Nanobody variants against ADP-ribose pyrophosphatase

This site on ADP-ribose pyrophosphatase posed a problem of mixed chemistry. Acidic and basic side chains lay among leucines and exposed backbone, spread over helices, strands and loops, so a binder had to cover nonpolar surface while accommodating the polar groups beside it. All the structures and binding outcomes described here were computed, not measured.

Target sequence: MTFEEKTLKSERIYEGKIINLRRDTVTVVNGESQREIVEHRGGAVIAAVKDDGKMLMVKQFRKPVERIMLEVPAGKLDPGEEAADAALRELKEETGYSAVDIRLLTKMYPSVGYSEELLYLYLCTGLTKGETAFDDNEAIDIEEYDIDDLYEMVMNGQIEDGKSQVAILMVKGLLAEGKFQEYLNRSGLSDKTES

Starting nanobody: QVQLQESGGGLVQPGGSLRLSCAASGFTLSDYNNYWVRQAPEKGLEWVSTILAGHGSTYYKDSVKGRFTVSRDNAKNTLYLQMNSLKPEDAAQYYCAAREDTLLVLEFYRGQGTQVTVSS

Co-folded model of the target and the binder:
Amino acid sequence: MTFEEKTLKSERIYEGKIINLRRDTVTVVNGESQREIVEHRGGAVIAAVKDDGKMLMVKQFRKPVERIMLEVPAGKLDPGEEAADAALRELKEETGYSAVDIRLLTKMYPSVGYSEELLYLYLCTGLTKGETAFDDNEAIDIEEYDIDDLYEMVMNGQIEDGKSQVAILMVKGLLAEGKFQEYLNRSGLSDKTES
Amino acid sequence: QVQLQESGGGLVQPGGSLRLSCAASGFTLSDYNNYWVRQAPEKGLEWVSTILAGHGSTYYKDSVKGRFTVSRDNAKNTLYLQMNSLKPEDAAQYYCAAREDTLLVLEFYRGQGTQVTVSS
Repeated sequence: MTFEEKTLKSERIYEGKIINLRRDTVTVVNGESQREIVEHRGGAVIAAVKDDGKMLMVKQFRKPVERIMLEVPAGKLDPGEEAADAALRELKEETGYSAVDIRLLTKMYPSVGYSEELLYLYLCTGLTKGETAFDDNEAIDIEEYDIDDLYEMVMNGQIEDGKSQVAILMVKGLLAEGKFQEYLNRSGLSDKTES
Repeated sequence: QVQLQESGGGLVQPGGSLRLSCAASGFTLSDYNNYWVRQAPEKGLEWVSTILAGHGSTYYKDSVKGRFTVSRDNAKNTLYLQMNSLKPEDAAQYYCAAREDTLLVLEFYRGQGTQVTVSS
């Protein structure tokens, strides 16, 4: 039987641009303990799949691990911004693409043991470059991959970013269901019953 | 029983305006993303605009930005498309669409459409 830890006291330890850190004194089964908690607004993560089945990826330098990593497009929610709007905004900013269709695939807590960060994973299809899309790659470094190649890269340890692993694996799972090609086809819009 | 019913189409001169309506029953439009799409004779379906669930952010095909406005009246469960400065290339059958949504079944509902004709 799990035990709910009730907060007895909270202390603000650090306030930053991206994260805040608090320390809560909480009830536990036999007394009190402390929990270090990272506060974060969360973000949108985009599985952007083109009509030909290729998925958009970006390269980003990640200071905490001191490396350039291959990742799906993603970014933080702005204050008051709904997650779907953040997904479309971040997709456009990082890749120059807009999406006709967007749907939530899942939500994930990347590090639930100490962080409030919640990520919303969206599938975006019907991808088009708008008139204001980047027309060269000087500011954005995007790449397109077959899903099967990305899947193998995940399985071989060549993609180490966790949200990107989840995005790739979920898209691969949709392909296994056998209906994904019909979904990618925007002409799949159809009358539903009702007559 | 899910139903979508478009209305408001007709014949208009270039530069004119029309307001299309799409009444929905059997589900709540604002719980899902809603779309306007169109189809000209012998052409495929073309996306025109989207209004997202909830707060209702709007998105448009570039060729209609500034001329078309999508909106939703949640109390009437009705989607609208205000079309201004109409051009001959806007002539088409217009459909509203909404998504009924599961992870495994990705189907869009749409109505029978309403015809927009722009005389040249």

Residues are numbered sequentially along each chain, not by an antibody scheme. The starting nanobody met the target with all three CDR loops and part of its framework. At each step a script made one replacement in the parent, meaning the best design up to that point.

The first step, L106->D in CDR3, ranked better than the start. The leucine had rested against target Y183, whereas the aspartate formed a salt bridge with target R103. It also came near the like charge of target E182, but the ion pair apparently outweighed that repulsion. This variant became the parent.

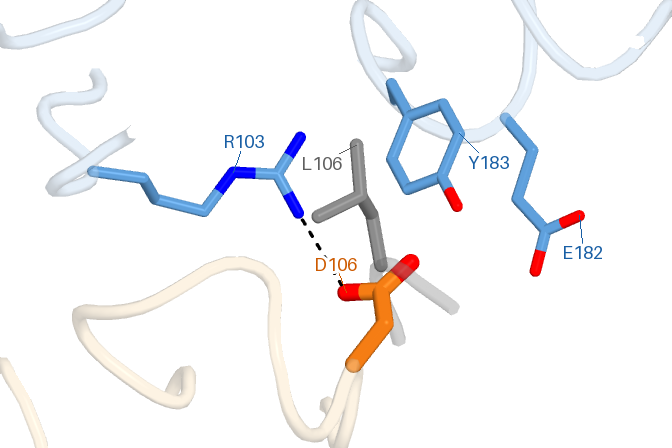
L106->D beside target R103, E182 and Y183, with the old side chain in gray, the new one in orange and target residues in blue. The close-ups each come from a single predicted structure, whose polar contacts are dashed; some don't hold up in repeat predictions, and the text doesn't count them.

S57->D, in CDR2, made the nanobody far less likely to bind, by the model. The serine had been hydrogen-bonded to D85 on a target helix, and the variant could not be placed reliably. Putting a carboxylate where a hydroxyl had faced an acid probably traded a bond for repulsion.

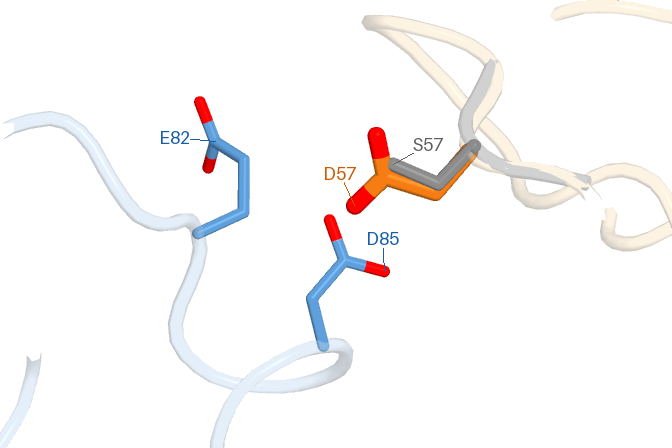
S57->D laid onto the parent's pose, with target E82 and D85.

At the same position, S57->T ranked worse. Threonine retains a hydroxyl that could in principle reach target D85, yet the binding geometry became uncertain. Its extra methyl group may have hindered that approach, although there were no dependable contacts to confirm this.

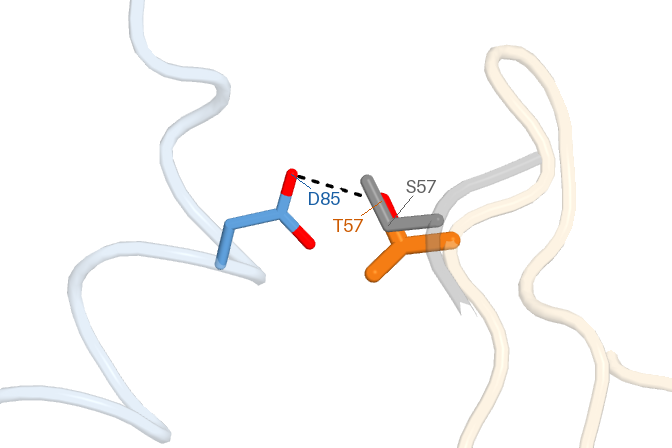
S57->T shown with target D85.

With S57->H, the design ranked far worse than the parent. Again no trustworthy pose emerged. Histidine can donate a hydrogen bond, but its ring may have been too bulky to stand in for serine against target D85. The parent kept S57.

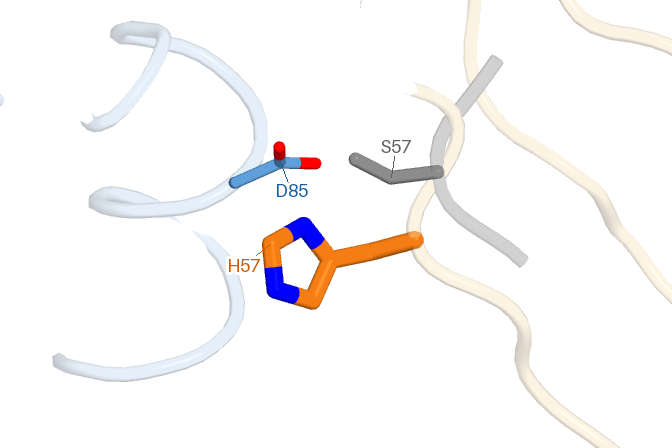
S57->H and target D85.

Next came E100->S in CDR3, which was far more likely to bind, by the model. Both residues only grazed target R103, so direct contacts did not explain the gain. Elsewhere, backbone-to-backbone hydrogen bonds appeared between binder W47 and target L189 and between binder L103 and target L104, while L103 lost contact with target L174. Removing the glutamate perhaps let the loop settle against the target strand. S100 was carried forward alongside D106.

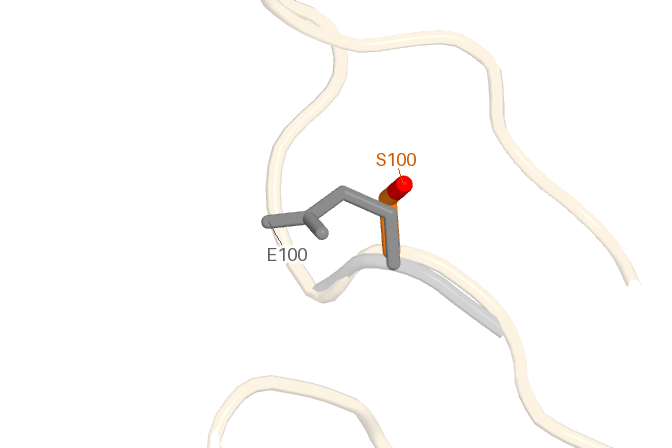
E100->S, with no target residue near enough to be drawn.

Y59->H, in CDR2, ranked worse than this new parent. The tyrosine had both lain against target L88 and hydrogen-bonded to target D85. Histidine preserved the packing but lost the bond, presumably for lack of reach, and a new contact between binder T102 and target L104 did not compensate.

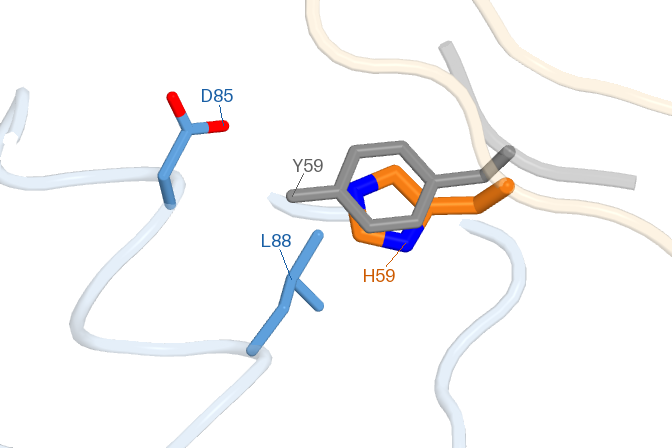
Y59->H with target D85 and L88.

The CDR2 replacement H55->I left the ranking about the same. In the parent the histidine leaned on target E82, and isoleucine did likewise, suggesting that this contact did not depend on the polar ring. The parent retained H55.

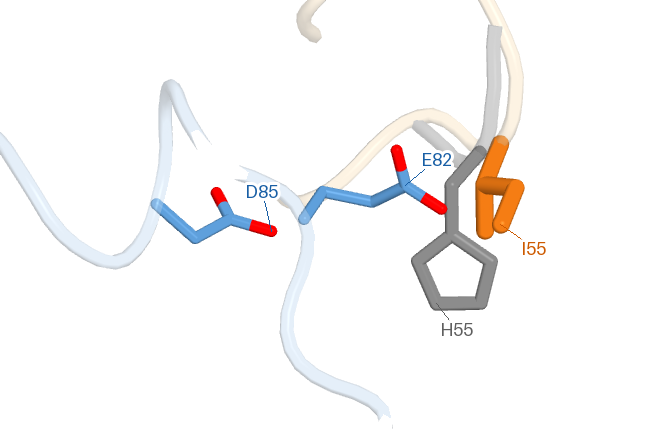
H55->I near target E82 and D85.

Y59->A ranked far worse. Alanine held no stable contact with the target, giving up both the bond to D85 and the packing against L88, although binder H55 gained a backbone hydrogen bond with target E82. Set beside the milder loss with histidine, this suggested that the ring contributed as well as the hydroxyl.

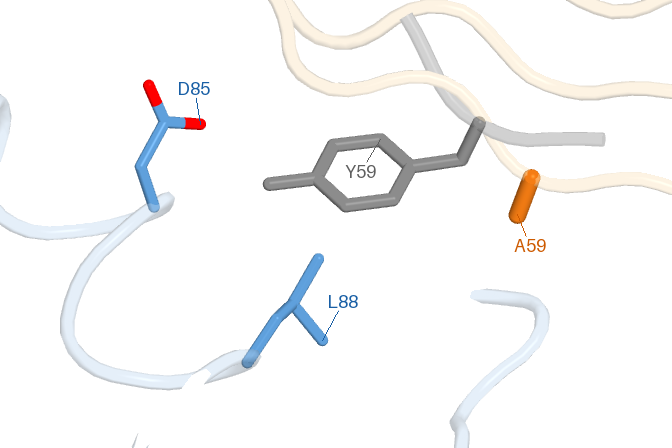
Y59->A shown with target D85 and L88.

In CDR1, Y35->F was about as likely to bind as the parent, by the model. Removing the hydroxyl ended a hydrogen bond to target D101, while the ring stayed against target L189. That bond seemed to add little, as can happen when water serves the same groups equally well. The replacement was not kept.

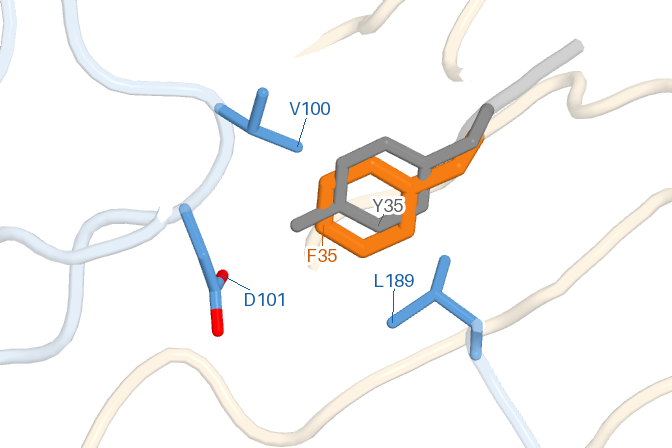
Y35->F among target V100, D101 and L189.

The step R99->F, in CDR3, ranked far worse. The arginine had packed against target D101 and formed a salt bridge with it, despite the nearby positive charge of target R103. With phenylalanine the complex had no convincing arrangement, plausibly because a rigid, nonpolar ring suited this charged patch poorly.

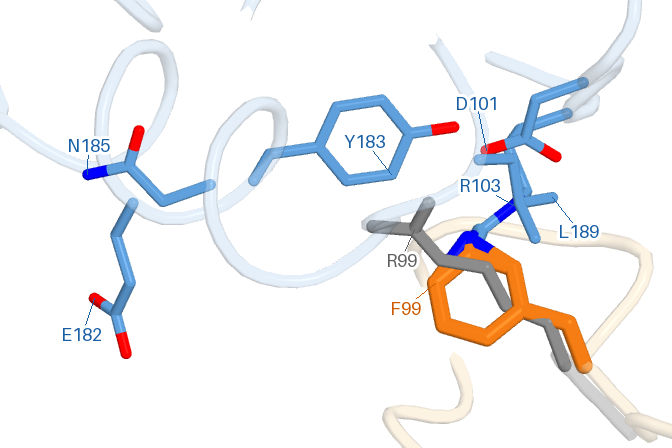
R99->F with surrounding target residues, including D101, R103 and Y183.

R99->S was less likely to bind than the parent, by the model. Serine lost the salt bridge to target D101 and merely brushed target R103. Binder D106 picked up target Y183 and a salt bridge to target R186, binder F108 exchanged target G188 for R186, and binder L45 came off target L189. These adjustments apparently could not replace the arginine's ion pair, and R99 stayed.

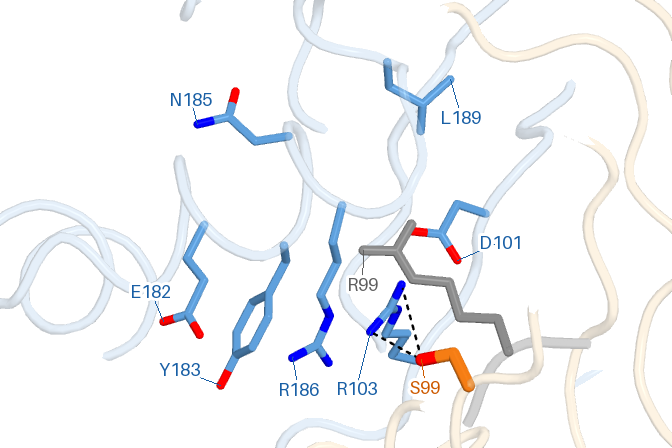
R99->S with target residues including D101, R103, R186 and L189.

Back in CDR2, S57->K ranked worse. Lysine offered a charge opposite to that of target D85, yet it only lay against that residue, without a salt bridge or the serine's hydrogen bond. Taken together, the replacements here suggested a need for a small, precisely placed hydroxyl.

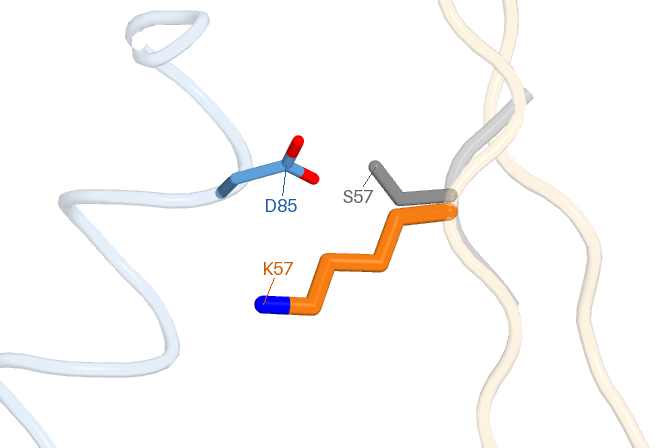
S57->K beside target D85.

N33->Y, in CDR1, made binding less likely, by the model. The asparagine had hydrogen-bonded to the backbone of target I102, and tyrosine replaced that bond with simple packing. Binder Y35 also lost its bond to target D101. Since Y35->F had tolerated that loss, the missing backbone bond or the added bulk was the likelier cause.

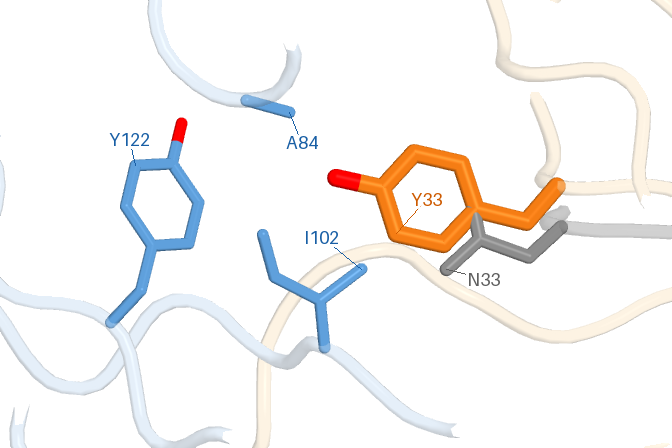
N33->Y with target A84, I102 and Y122.

The variant carrying Y59->N ranked far worse. Asparagine engaged neither D85 nor L88 on the target and only skimmed its S98 and A99. Binder R110 gained a hydrogen bond to the backbone of target G188, but a short polar side chain seemed no substitute for the tyrosine's reach and surface.

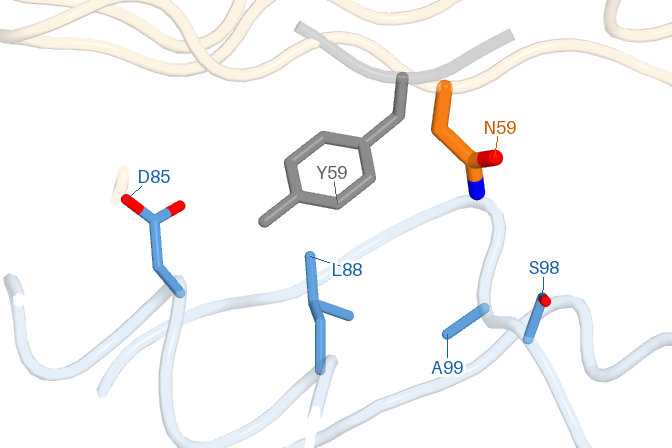
Y59->N among target D85, L88, S98 and A99.

Y35->A ranked worse than the parent. Alanine lost the bond to target D101 and scarcely reached target L189, and the backbone bond between binder W47 and L189 went too. New contacts from binder L103 to target L174 and from binder R110 to target G188 did not make up the difference. The contrast with phenylalanine pointed to the ring as the useful part of Y35.

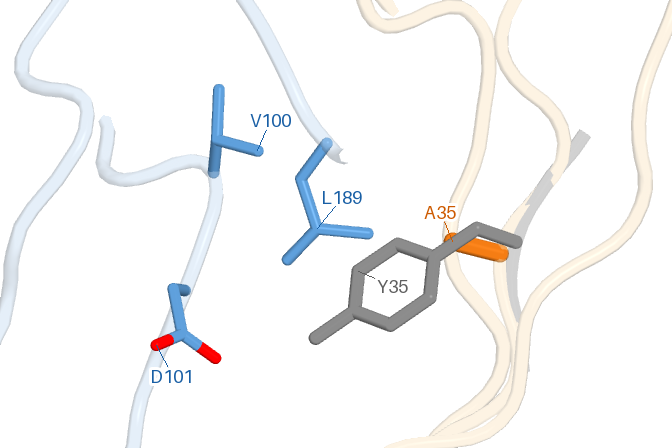
Y35->A with target V100, D101 and L189.

L103->T, in CDR3, was more likely to bind, by the model. The leucine had touched target R103, L105, L123 and Y183 while pairing its backbone with target L104. Threonine kept that pairing, added a side-chain hydrogen bond to the L104 backbone, and nestled against target L105, L123 and L174. Its hydroxyl and methyl probably suited a spot where exposed backbone adjoins leucines. Binder D106 also gained contact with target Y183, and binder R110 bonded to the backbone of target G188. T103 joined the parent.

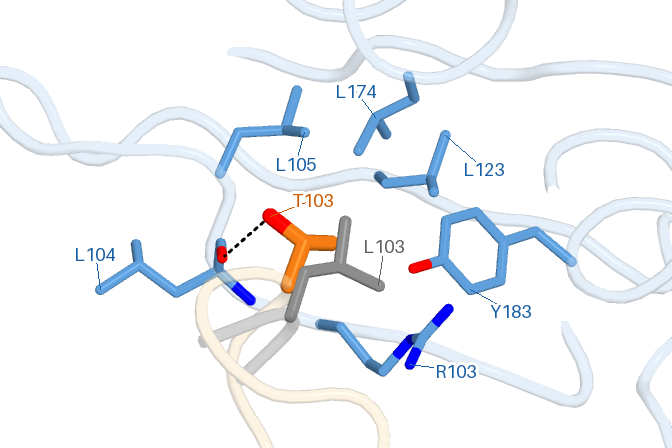
L103->T with target R103, L104, L105, L123, L174 and Y183.

Against that parent, Y35->V ranked worse. Valine gave up the contacts with target D101 and L189 and made only a glancing approach to target V100. The nanobody shifted on the target, and binder R99 came against target Y183. Like alanine, valine was probably too short to do the work of the ring.

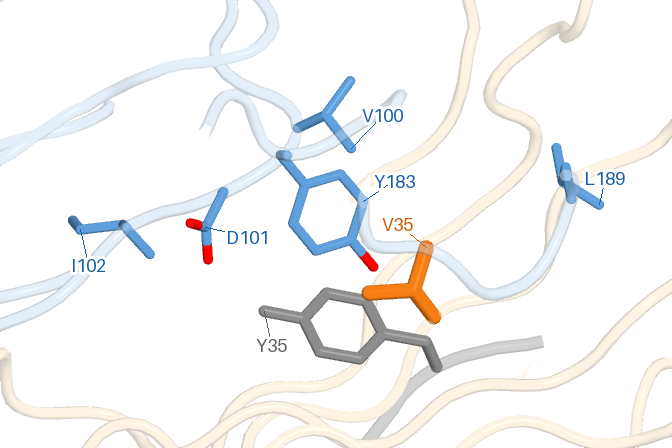
Y35->V among target V100, D101, I102, Y183 and L189.

The best design overall was L106->D + E100->S + L103->T, which ranked far better than the start and had a confidently predicted interface.

Final sequence: QVQLQESGGGLVQPGGSLRLSCAASGFTLSDYNNYWVRQAPEKGLEWVSTILAGHGSTYYKDSVKGRFTVSRDNAKNTLYLQMNSLKPEDAAQYYCAARSDTTLVDEFYRGQGTQVTVSS

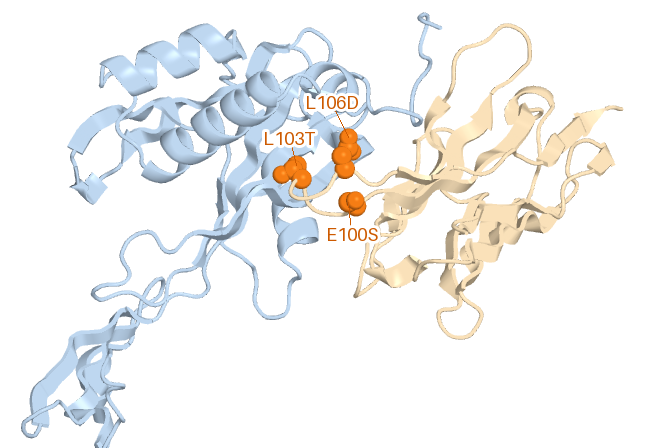
The whole final complex, with the target in pale blue, the binder in pale orange and the side chains that differ from the start as orange spheres.

For this target, the predictions favored a CDR3 that matched both the charges and the backbone of the target strand. That meant arginine at binder position 99 facing target D101, aspartate at 106 facing target R103, and threonine at 103 bonding to the backbone of target L104 among the neighboring leucines. Serine was strongly preferred to glutamate at binder position 100, probably for indirect reasons.

Outside CDR3, they favored the binder's N33 against the backbone of target I102, its small S57 against target D85, and its Y59 spanning target D85 and L88. Binder position 35 called for an aromatic ring, tyrosine or phenylalanine, over target L189, which binder V37, L45 and F108 also covered, though those were never varied. Binder position 55 accepted either histidine or isoleucine. The replacements to avoid, by the model, were those that enlarged S57, put a bulky ring at 33, shortened Y59, removed the ring at 35 or took away the positive charge at 99.